Design review of a minibinder against a MazG-related protein

The target is a MazG-related protein from Pseudomonadota, and the sequence used may be a single domain of it.

Target sequence: MHHLAAQWIVGLLRDRNIPFLICGGLAAKGYGSERDLNDIDLFVPGEHFSSVVQAGQEFVSKAAAHRQEEGWDLTYVQFKCEGIKVEVGSADGPRIFDAGGETWVPLNIDFSRYKIVNMLGLELPLMMKEDLVRYKSALSRSVDIEDIRAIRESA

The site has two neighboring parts. A helical stretch of the target presents Ser142, Ile145, Glu146, Arg149, Arg152 and Glu153, with Leu139, Ser140 and Arg141 leading into it. Beside it, strands and loops supply Glu70, Gly71, Ala99, Glu102 and the aromatic rings of Phe97 and Trp104.

The binder has 63 residues and starts as: NRAIRIANEMLDEVIRKLEKADQEDRDQGDAGDRKAFNSPEKRALRAEGQFLQDLLQELYAAQ

Predicted complex (target, then binder):
Amino acid sequence: MHHLAAQWIVGLLRDRNIPFLICGGLAAKGYGSERDLNDIDLFVPGEHFSSVVQAGQEFVSKAAAHRQEEGWDLTYVQFKCEGIKVEVGSADGPRIFDAGGETWVPLNIDFSRYKIVNMLGLELPLMMKEDLVRYKSALSRSVDIEDIRAIRESA
Amino acid sequence: NRAIRIANEMLDEVIRKLEKADQEDRDQGDAGDRKAFNSPEKRALRAEGQFLQDLLQELYAAQ
Repeated sequence: MHHLAAQWIVGLLRDRNIPFLICGGLAAKGYGSERDLNDIDLFVPGEHFSSVVQAGQEFVSKAAAHRQEEGWDLTYVQFKCEGIKVEVGSADGPRIFDAGGETWVPLNIDFSRYKIVNMLGLELPLMMKEDLVRYKSALSRSVDIEDIRAIRESA
Repeated sequence: NRAIRIANEMLDEVIRKLEKADQEDRDQGDAGDRKAFNSPEKRALRAEGQFLQDLLQELYAAQ
């Protein structure tokens, strides 16, 4: 099912020449995390965010909005495709709560910094391993710690 | 390596406790609550987790 949801969102983005960056659990899996994949998480440039929402309107399961949730401060939309949650975040001003520093820090999303990995039958641009580990280290939720351990063990 | 195995078992327990605490917050509708996200319990668990991750890096480098 994940491959069908990935085909859908990636097709939507690529047909419209919208750059994107895979993050979260799918990116962690590309670097060696073994935990089961739940959601598909990605960022798009802020200038393209509303057109992505419009193009995927039929599949919206959680309306686009600015939210502060589980250490994230960002604008995102949730789609549901083939029973899979697909979360698309705007790269315009996202912040991460740095649990160790007890402060909000900006997360810079650089669409020119990625690694292409073949996953789910697609060539996917993953957030660079170092960038992924850095933001997961700041959040330090249980899945972040699990992902970091698996990524480091795979190195 | 016995030290690596023990450190990983301790880290497994940290992960389990953090997930339980996070799930309790979701069950109570507190997933967006900043105080719940960084409660004293979670801060202590994250500090232990960071220590264990640093220790594991040193142990692997010493192999």

Its first helix lies along the target's helical stretch, a loop reaches toward the strands, and a second helix runs back across the site. Each candidate is made from the best design so far, called the template, and is compared with it. All structures and binding effects described here are computed, and confirming them would take experiments.

The first candidate has threonine in place of Arg34 and leucine in place of Arg46, and is predicted to leave binding about the same. In the binder's loop, Arg34 rests against the target's Trp104, a contact threonine gives up. On the second helix, leucine still meets the target's Ala99 but cannot make arginine's hydrogen bond to the Ser140 backbone. The loop also loses contacts with the target's Glu70 and Gly71. Why these losses cost so little is unclear, and the template stays.

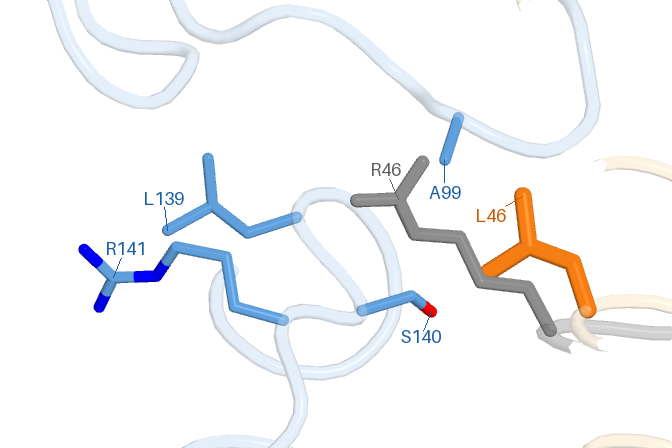
Leucine in place of Arg46 near the target's Ala99 and Ser140, with the old side chain gray, the new one orange and target residues blue. Each close-up shows one of several predicted models, with close polar atoms joined by dashes; the description keeps to bonds found in a majority of the models.

Tryptophan in place of Asp12, on the first helix, is predicted to impair binding. Aspartate forms a salt bridge with the target's Arg149. The indole lies against Arg149 and nearby Glu146 but offers no opposite charge, and the binder's Asn8 loses a backbone hydrogen bond to that arginine. The added surface seems a poor exchange for these polar links.

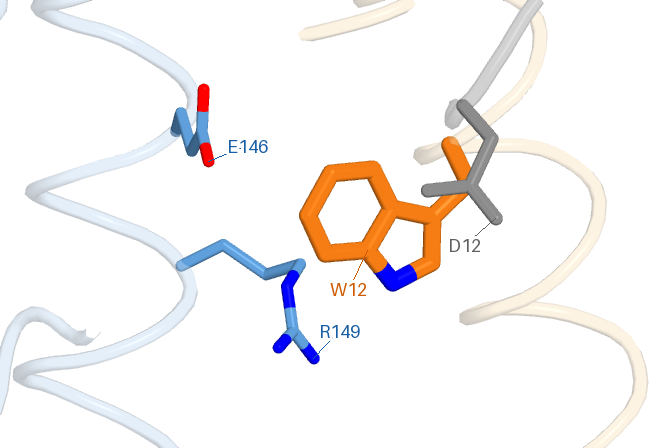
Tryptophan in place of Asp12, beside the target's Glu146 and Arg149.

With alanine in place of Arg46, the prediction is impaired binding. A methyl group hardly reaches the target's Ala99 and Ser140, and the hydrogen bond to the Ser140 backbone goes. The target's Glu70 also loses its salt bridge with binder Arg26 and its backbone pairing with binder Ala31. Since the leucine candidate holds level without the Ser140 bond, missing bulk is a plausible cause.

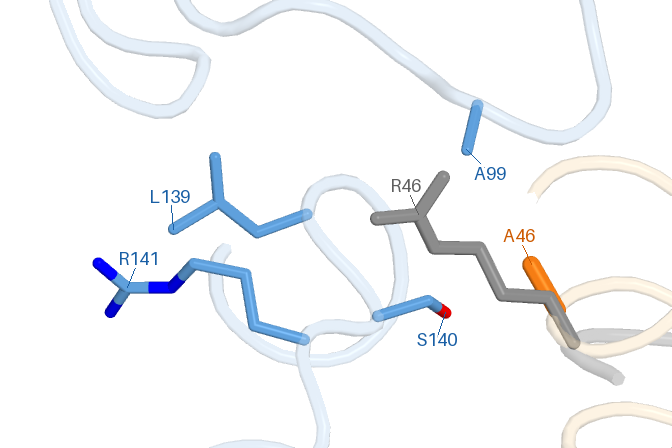
Alanine in place of Arg46, with the target's Ala99, Leu139, Ser140 and Arg141.

Putting tryptophan in place of Leu11 is predicted to impair binding severely. This first-helix leucine sits against the target's Ile145 and Arg149. With tryptophan, the binder cannot be placed reliably on the target, so there are no new contacts to interpret. The ring may simply be too large for the space.

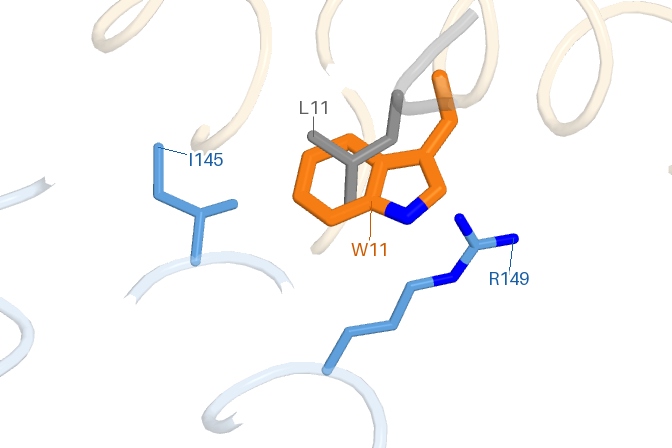
Tryptophan in place of Leu11, shown with the target's Ile145 and Arg149.

Methionine in place of Ile15, together with aspartate in place of Asn38, is predicted to impair binding. On the first helix, methionine touches the target's Ile145 and Glu146 as isoleucine does, while in the loop aspartate gives up asparagine's contact with the target's Phe97. The binder shifts, gaining hydrogen bonds through its Gln50 but losing its links to the target's Glu70. Either swap could be responsible.

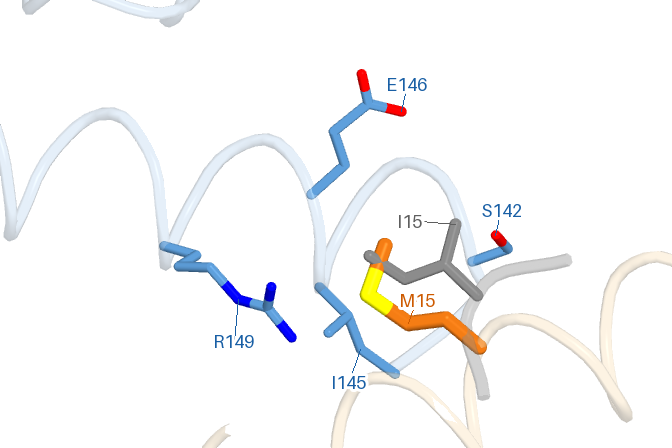
Methionine in place of Ile15, near the target's Ile145 and Glu146.

A candidate with proline in place of Asp12 and lysine in place of Arg46 is predicted to impair binding greatly. Proline touches the target's Arg149 without the salt bridge, and binder Asn8 loses a hydrogen bond to the same residue. Lysine stays against the target's Ala99 and Ser140 but drops the bond to the backbone. Proline is the likelier cause, since it also lacks the amide hydrogen that a helix relies on, though this pair cannot separate the two.

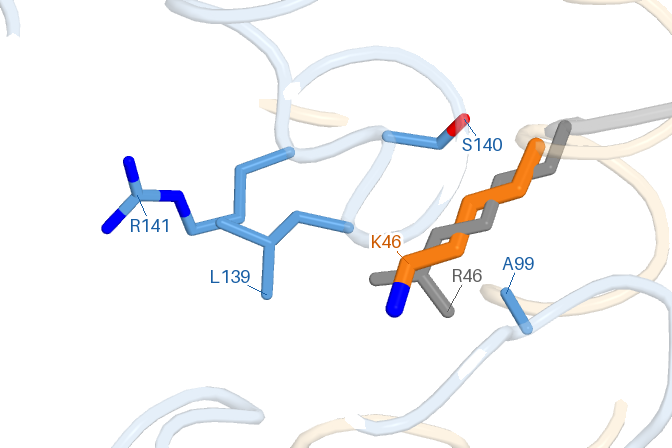
Lysine in place of Arg46, beside the target's Ala99 and Ser140.

Isoleucine in place of Arg34 is predicted to improve binding by a large margin. Where arginine meets only the target's Trp104, isoleucine lies against both Trp104 and Phe97. A branched hydrocarbon can cover these rings without burying a charge, which probably explains the gain. The smaller, more polar threonine tried earlier makes no lasting contact there. This candidate becomes the template.

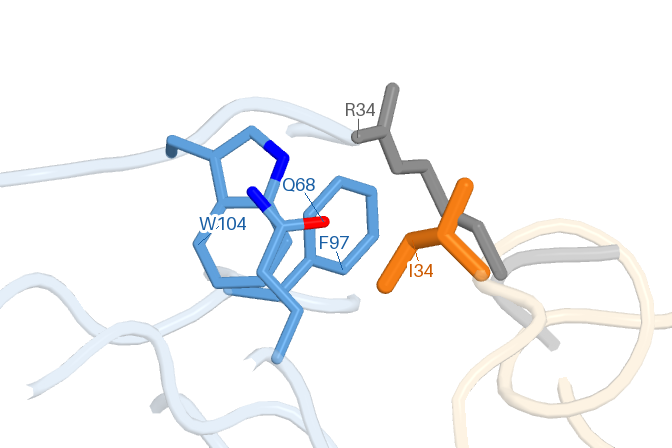
Isoleucine in place of Arg34, with the target's Gln68, Phe97 and Trp104.

Two loop swaps, proline in place of Asp33 and aspartate in place of Phe37, are predicted to impair binding sharply. Phenylalanine spans both parts of the site, touching the target's Glu70, Gly71, Phe97, Leu139 and Arg141. Aspartate only grazes the first two and brings a negative charge toward Glu70. Proline gains a contact with the target's Gln68 where Asp33 has none, but binder Ala31 loses its backbone pairing. Removal of the ring looks like the main cost, although it is not tested alone.

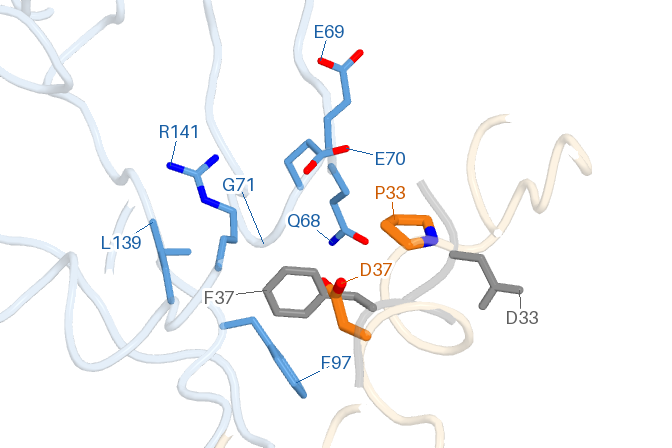
Aspartate in place of Phe37 and proline in place of Asp33, among the target's Gln68, Glu70, Gly71, Phe97, Leu139 and Arg141.

Glutamate in place of Asp22, with lysine in place of Asp30, is predicted to improve binding. From the first helix, Asp22 only brushes the target's Arg141 and Ser142. Glutamate, longer by one methylene, settles against both and hydrogen bonds to the side chain and backbone of Ser142, while binder Leu18 gains contact with Arg141. Loop position 30 has no stable partner before or after. The contacts point to glutamate's reach, but an effect of the charge reversal cannot be excluded. Both swaps join Ile34 in the template.

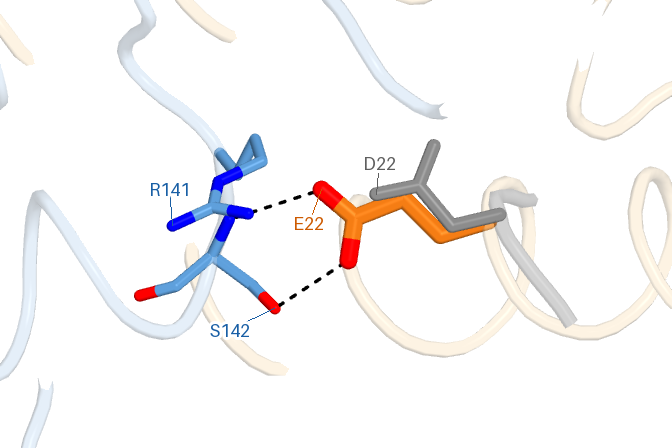
Glutamate in place of Asp22, next to the target's Arg141 and Ser142.

Serine in place of Asn8 and proline in place of Asp12 are together predicted to impair binding. Both first-helix positions hold the target's Arg149, asparagine by hydrogen bonds and aspartate by a salt bridge. Serine scarcely reaches it, proline merely rests against it, and binder Leu11 comes away from the target's Ile145. Lost polar pairing and a disturbed helix may both contribute.

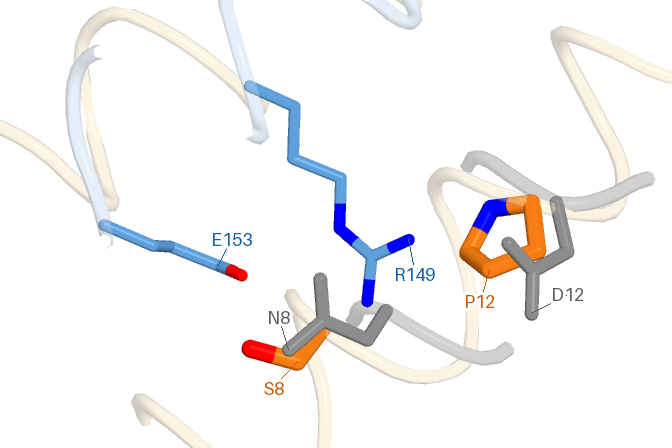
Serine in place of Asn8 and proline in place of Asp12, with the target's Arg149 and Glu153.

Combining threonine in place of Ile15 with tyrosine in place of Glu22 is predicted to impair binding heavily. Threonine keeps contact with the target's Ile145 and hydrogen bonds to its Glu146. Tyrosine touches the target's Arg141 but loses glutamate's bonds to Ser142, and binder Leu18 parts from both residues. Binder Glu19 picks up a bond to that serine, apparently without making up the loss. The contacts suggest that position 22 bears most of the damage.

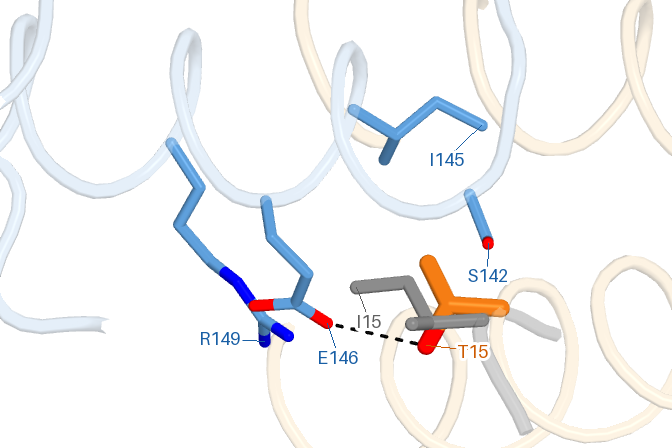
Threonine in place of Ile15, near the target's Ser142, Ile145 and Glu146.

Leucine in place of Asn38 makes little difference to predicted binding. In the template, this asparagine touches the target's Phe97 and Ala99 and hydrogen bonds to the Ala99 backbone. Leucine keeps Phe97 and meets the target's Glu102 instead, so nonpolar contact may offset the lost bond. The template retains asparagine.

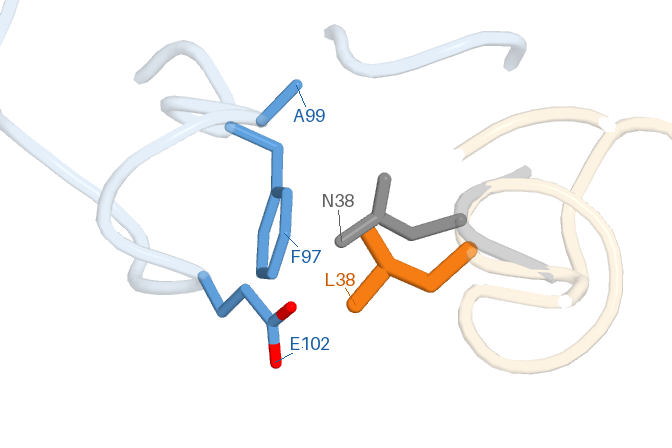
Leucine in place of Asn38, with the target's Phe97, Ala99 and Glu102.

Histidine in place of Ile15, paired with tyrosine in place of Asn38, is predicted to impair binding. Histidine leaves the target's Ile145 for Ser142 and a hydrogen bond to Glu146. Tyrosine stays on the target's Phe97 but loses Ala99, and binder Glu22 slips off the target's Arg141. The rings may fit less well than the side chains they replace, but neither can be singled out.

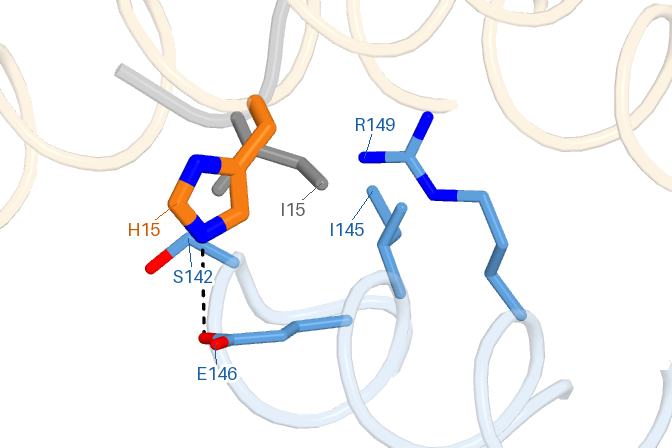
Histidine in place of Ile15, beside the target's Ser142, Ile145 and Glu146.

With threonine in place of Ile15 and lysine in place of Arg46, predicted binding holds about level, and neither swap is kept. Threonine preserves the contacts with the target's Ile145 and Glu146. Lysine lies along the target's Ala99 and Ser140, bonding to the backbone of Leu139 rather than Ser140. Each swap appears earlier in a much poorer candidate, so their tolerance here shifts suspicion to their partners there, Tyr22 and Pro12.

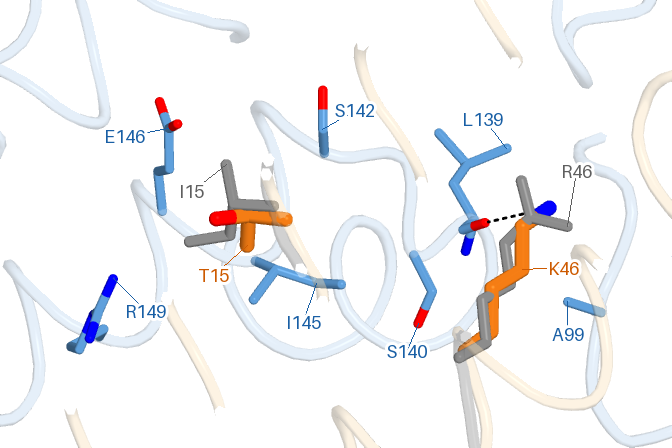
Lysine in place of Arg46 and threonine in place of Ile15, with the target's Ala99, Leu139, Ser140, Ile145 and Glu146.

Leucine in place of Asn38, now with arginine in place of Tyr60, is predicted to leave binding much as it is. Leucine again trades the target's Ala99 for Glu102. Near the end of the second helix, tyrosine's contact and hydrogen bond with the target's Glu153 give way to a salt bridge. Exposed charge pairs compete with water, which may be why this one brings no clear gain.

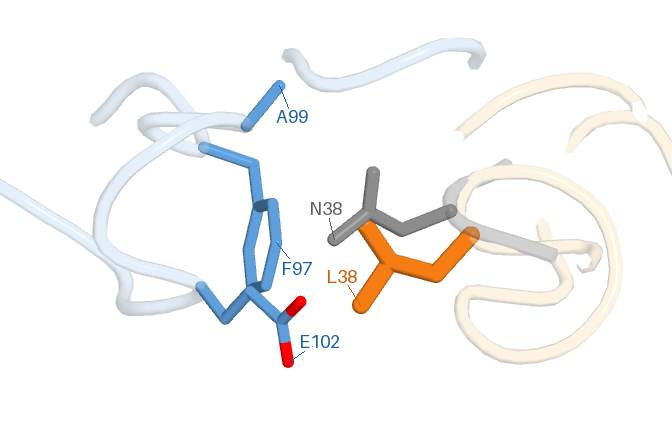
Leucine in place of Asn38, near the target's Phe97, Ala99 and Glu102.

For tyrosine in place of Arg46, the prediction is essentially no change in binding. The ring covers the target's Ala99 and Ser140 without arginine's hydrogen bond, while binder Leu18 and Glu22 lose some contact around the target's Arg141. Set beside leucine, lysine and alanine, this suggests that size matters more at position 46 than charge or hydrogen bonding.

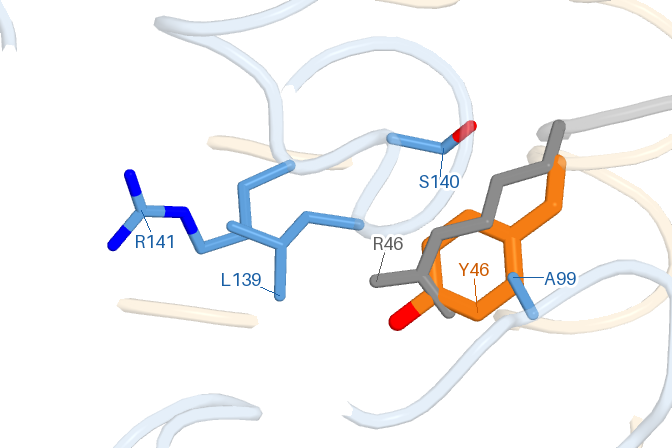
Tyrosine in place of Arg46, next to the target's Ala99 and Ser140.

Lysine in place of Ile15 and lysine in place of Ala31 have little net effect on predicted binding. Lys15 gives up the target's Ile145 but touches Ser142 and forms a salt bridge with Glu146. In the loop, Lys31 keeps the backbone pairing with the target's Glu70 and lies against Glu69 and Glu70, yet comes close to the like-charged target Lys62. Binder Asn38 also moves its hydrogen bond from the target's Ala99 to Glu102. Gains and losses may cancel.

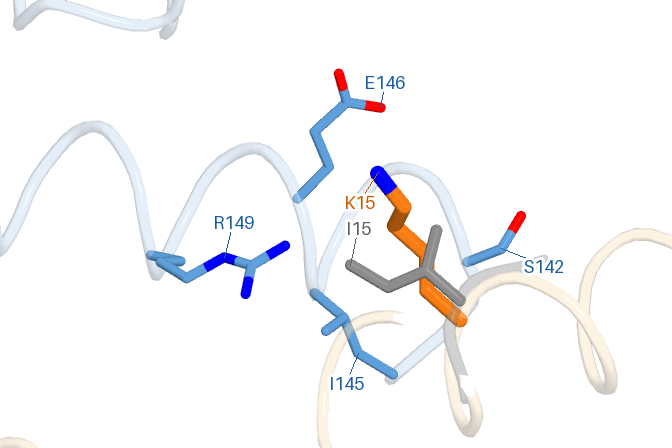
Lysine in place of Ile15, with the target's Ser142, Ile145 and Glu146.

A candidate with valine in place of Ile15 and glycine in place of Tyr60 is predicted to bind about as well as the template, which stays. Valine keeps the target's Ile145 while losing Glu146, and glycine abandons the target's Glu153. Unless the swaps offset each other, the contact at position 60 contributes little.

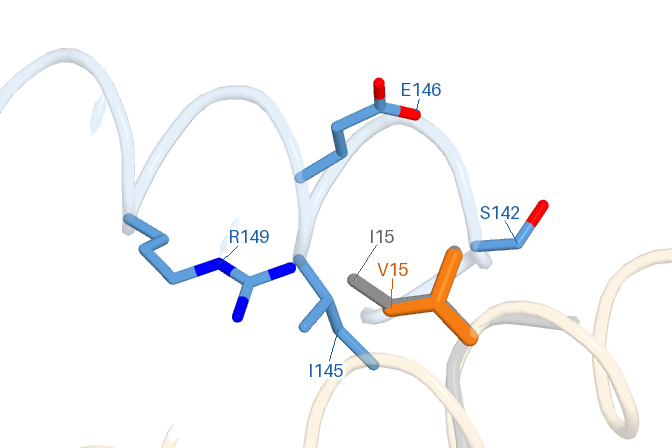
Valine in place of Ile15, beside the target's Ile145 and Glu146.

The best design overall has glutamate in place of Asp22, lysine in place of Asp30 and isoleucine in place of Arg34. Together these are predicted to improve binding greatly over the start, and the interface is modelled with confidence.

Final sequence: NRAIRIANEMLDEVIRKLEKAEQEDRDQGKAGDIKAFNSPEKRALRAEGQFLQDLLQELYAAQ

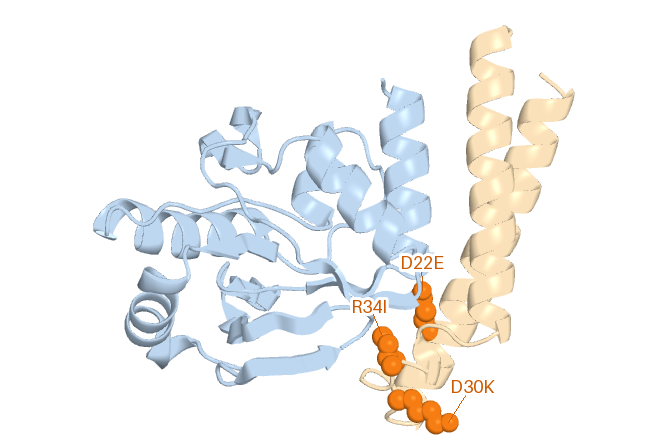
The whole final complex, with the target pale blue, the binder pale orange and the changed side chains Glu22, Lys30 and Ile34 as orange spheres.

Against this target, the predictions favor a binder with a hydrophobic loop and well-matched polar groups on its first helix. The clearest evidence is for isoleucine at position 34, over the target's Phe97 and Trp104. Paired swaps also support an aromatic ring at 37 to span the site and glutamate at 22 to reach the target's Ser142. Around the target's Arg149, they favor keeping the hydrogen bonds of Asn8, and single swaps support the negative charge of Asp12 and a leucine-sized side chain at 11. Position 46 appears to need a sizeable side chain against the target's Ala99, charged or not.

There is more freedom at binder positions 15, 38 and 60. Candidates with threonine, valine or lysine at 15, leucine at 38, or arginine or glycine at 60 can match the template in predicted binding. The predictions argue against tryptophan at 11 or 12 and alanine at 46. They also disfavor the combinations that put proline at 12, aspartate at 37 or tyrosine at 22, and those that pair methionine at 15 with aspartate at 38 or histidine at 15 with tyrosine at 38.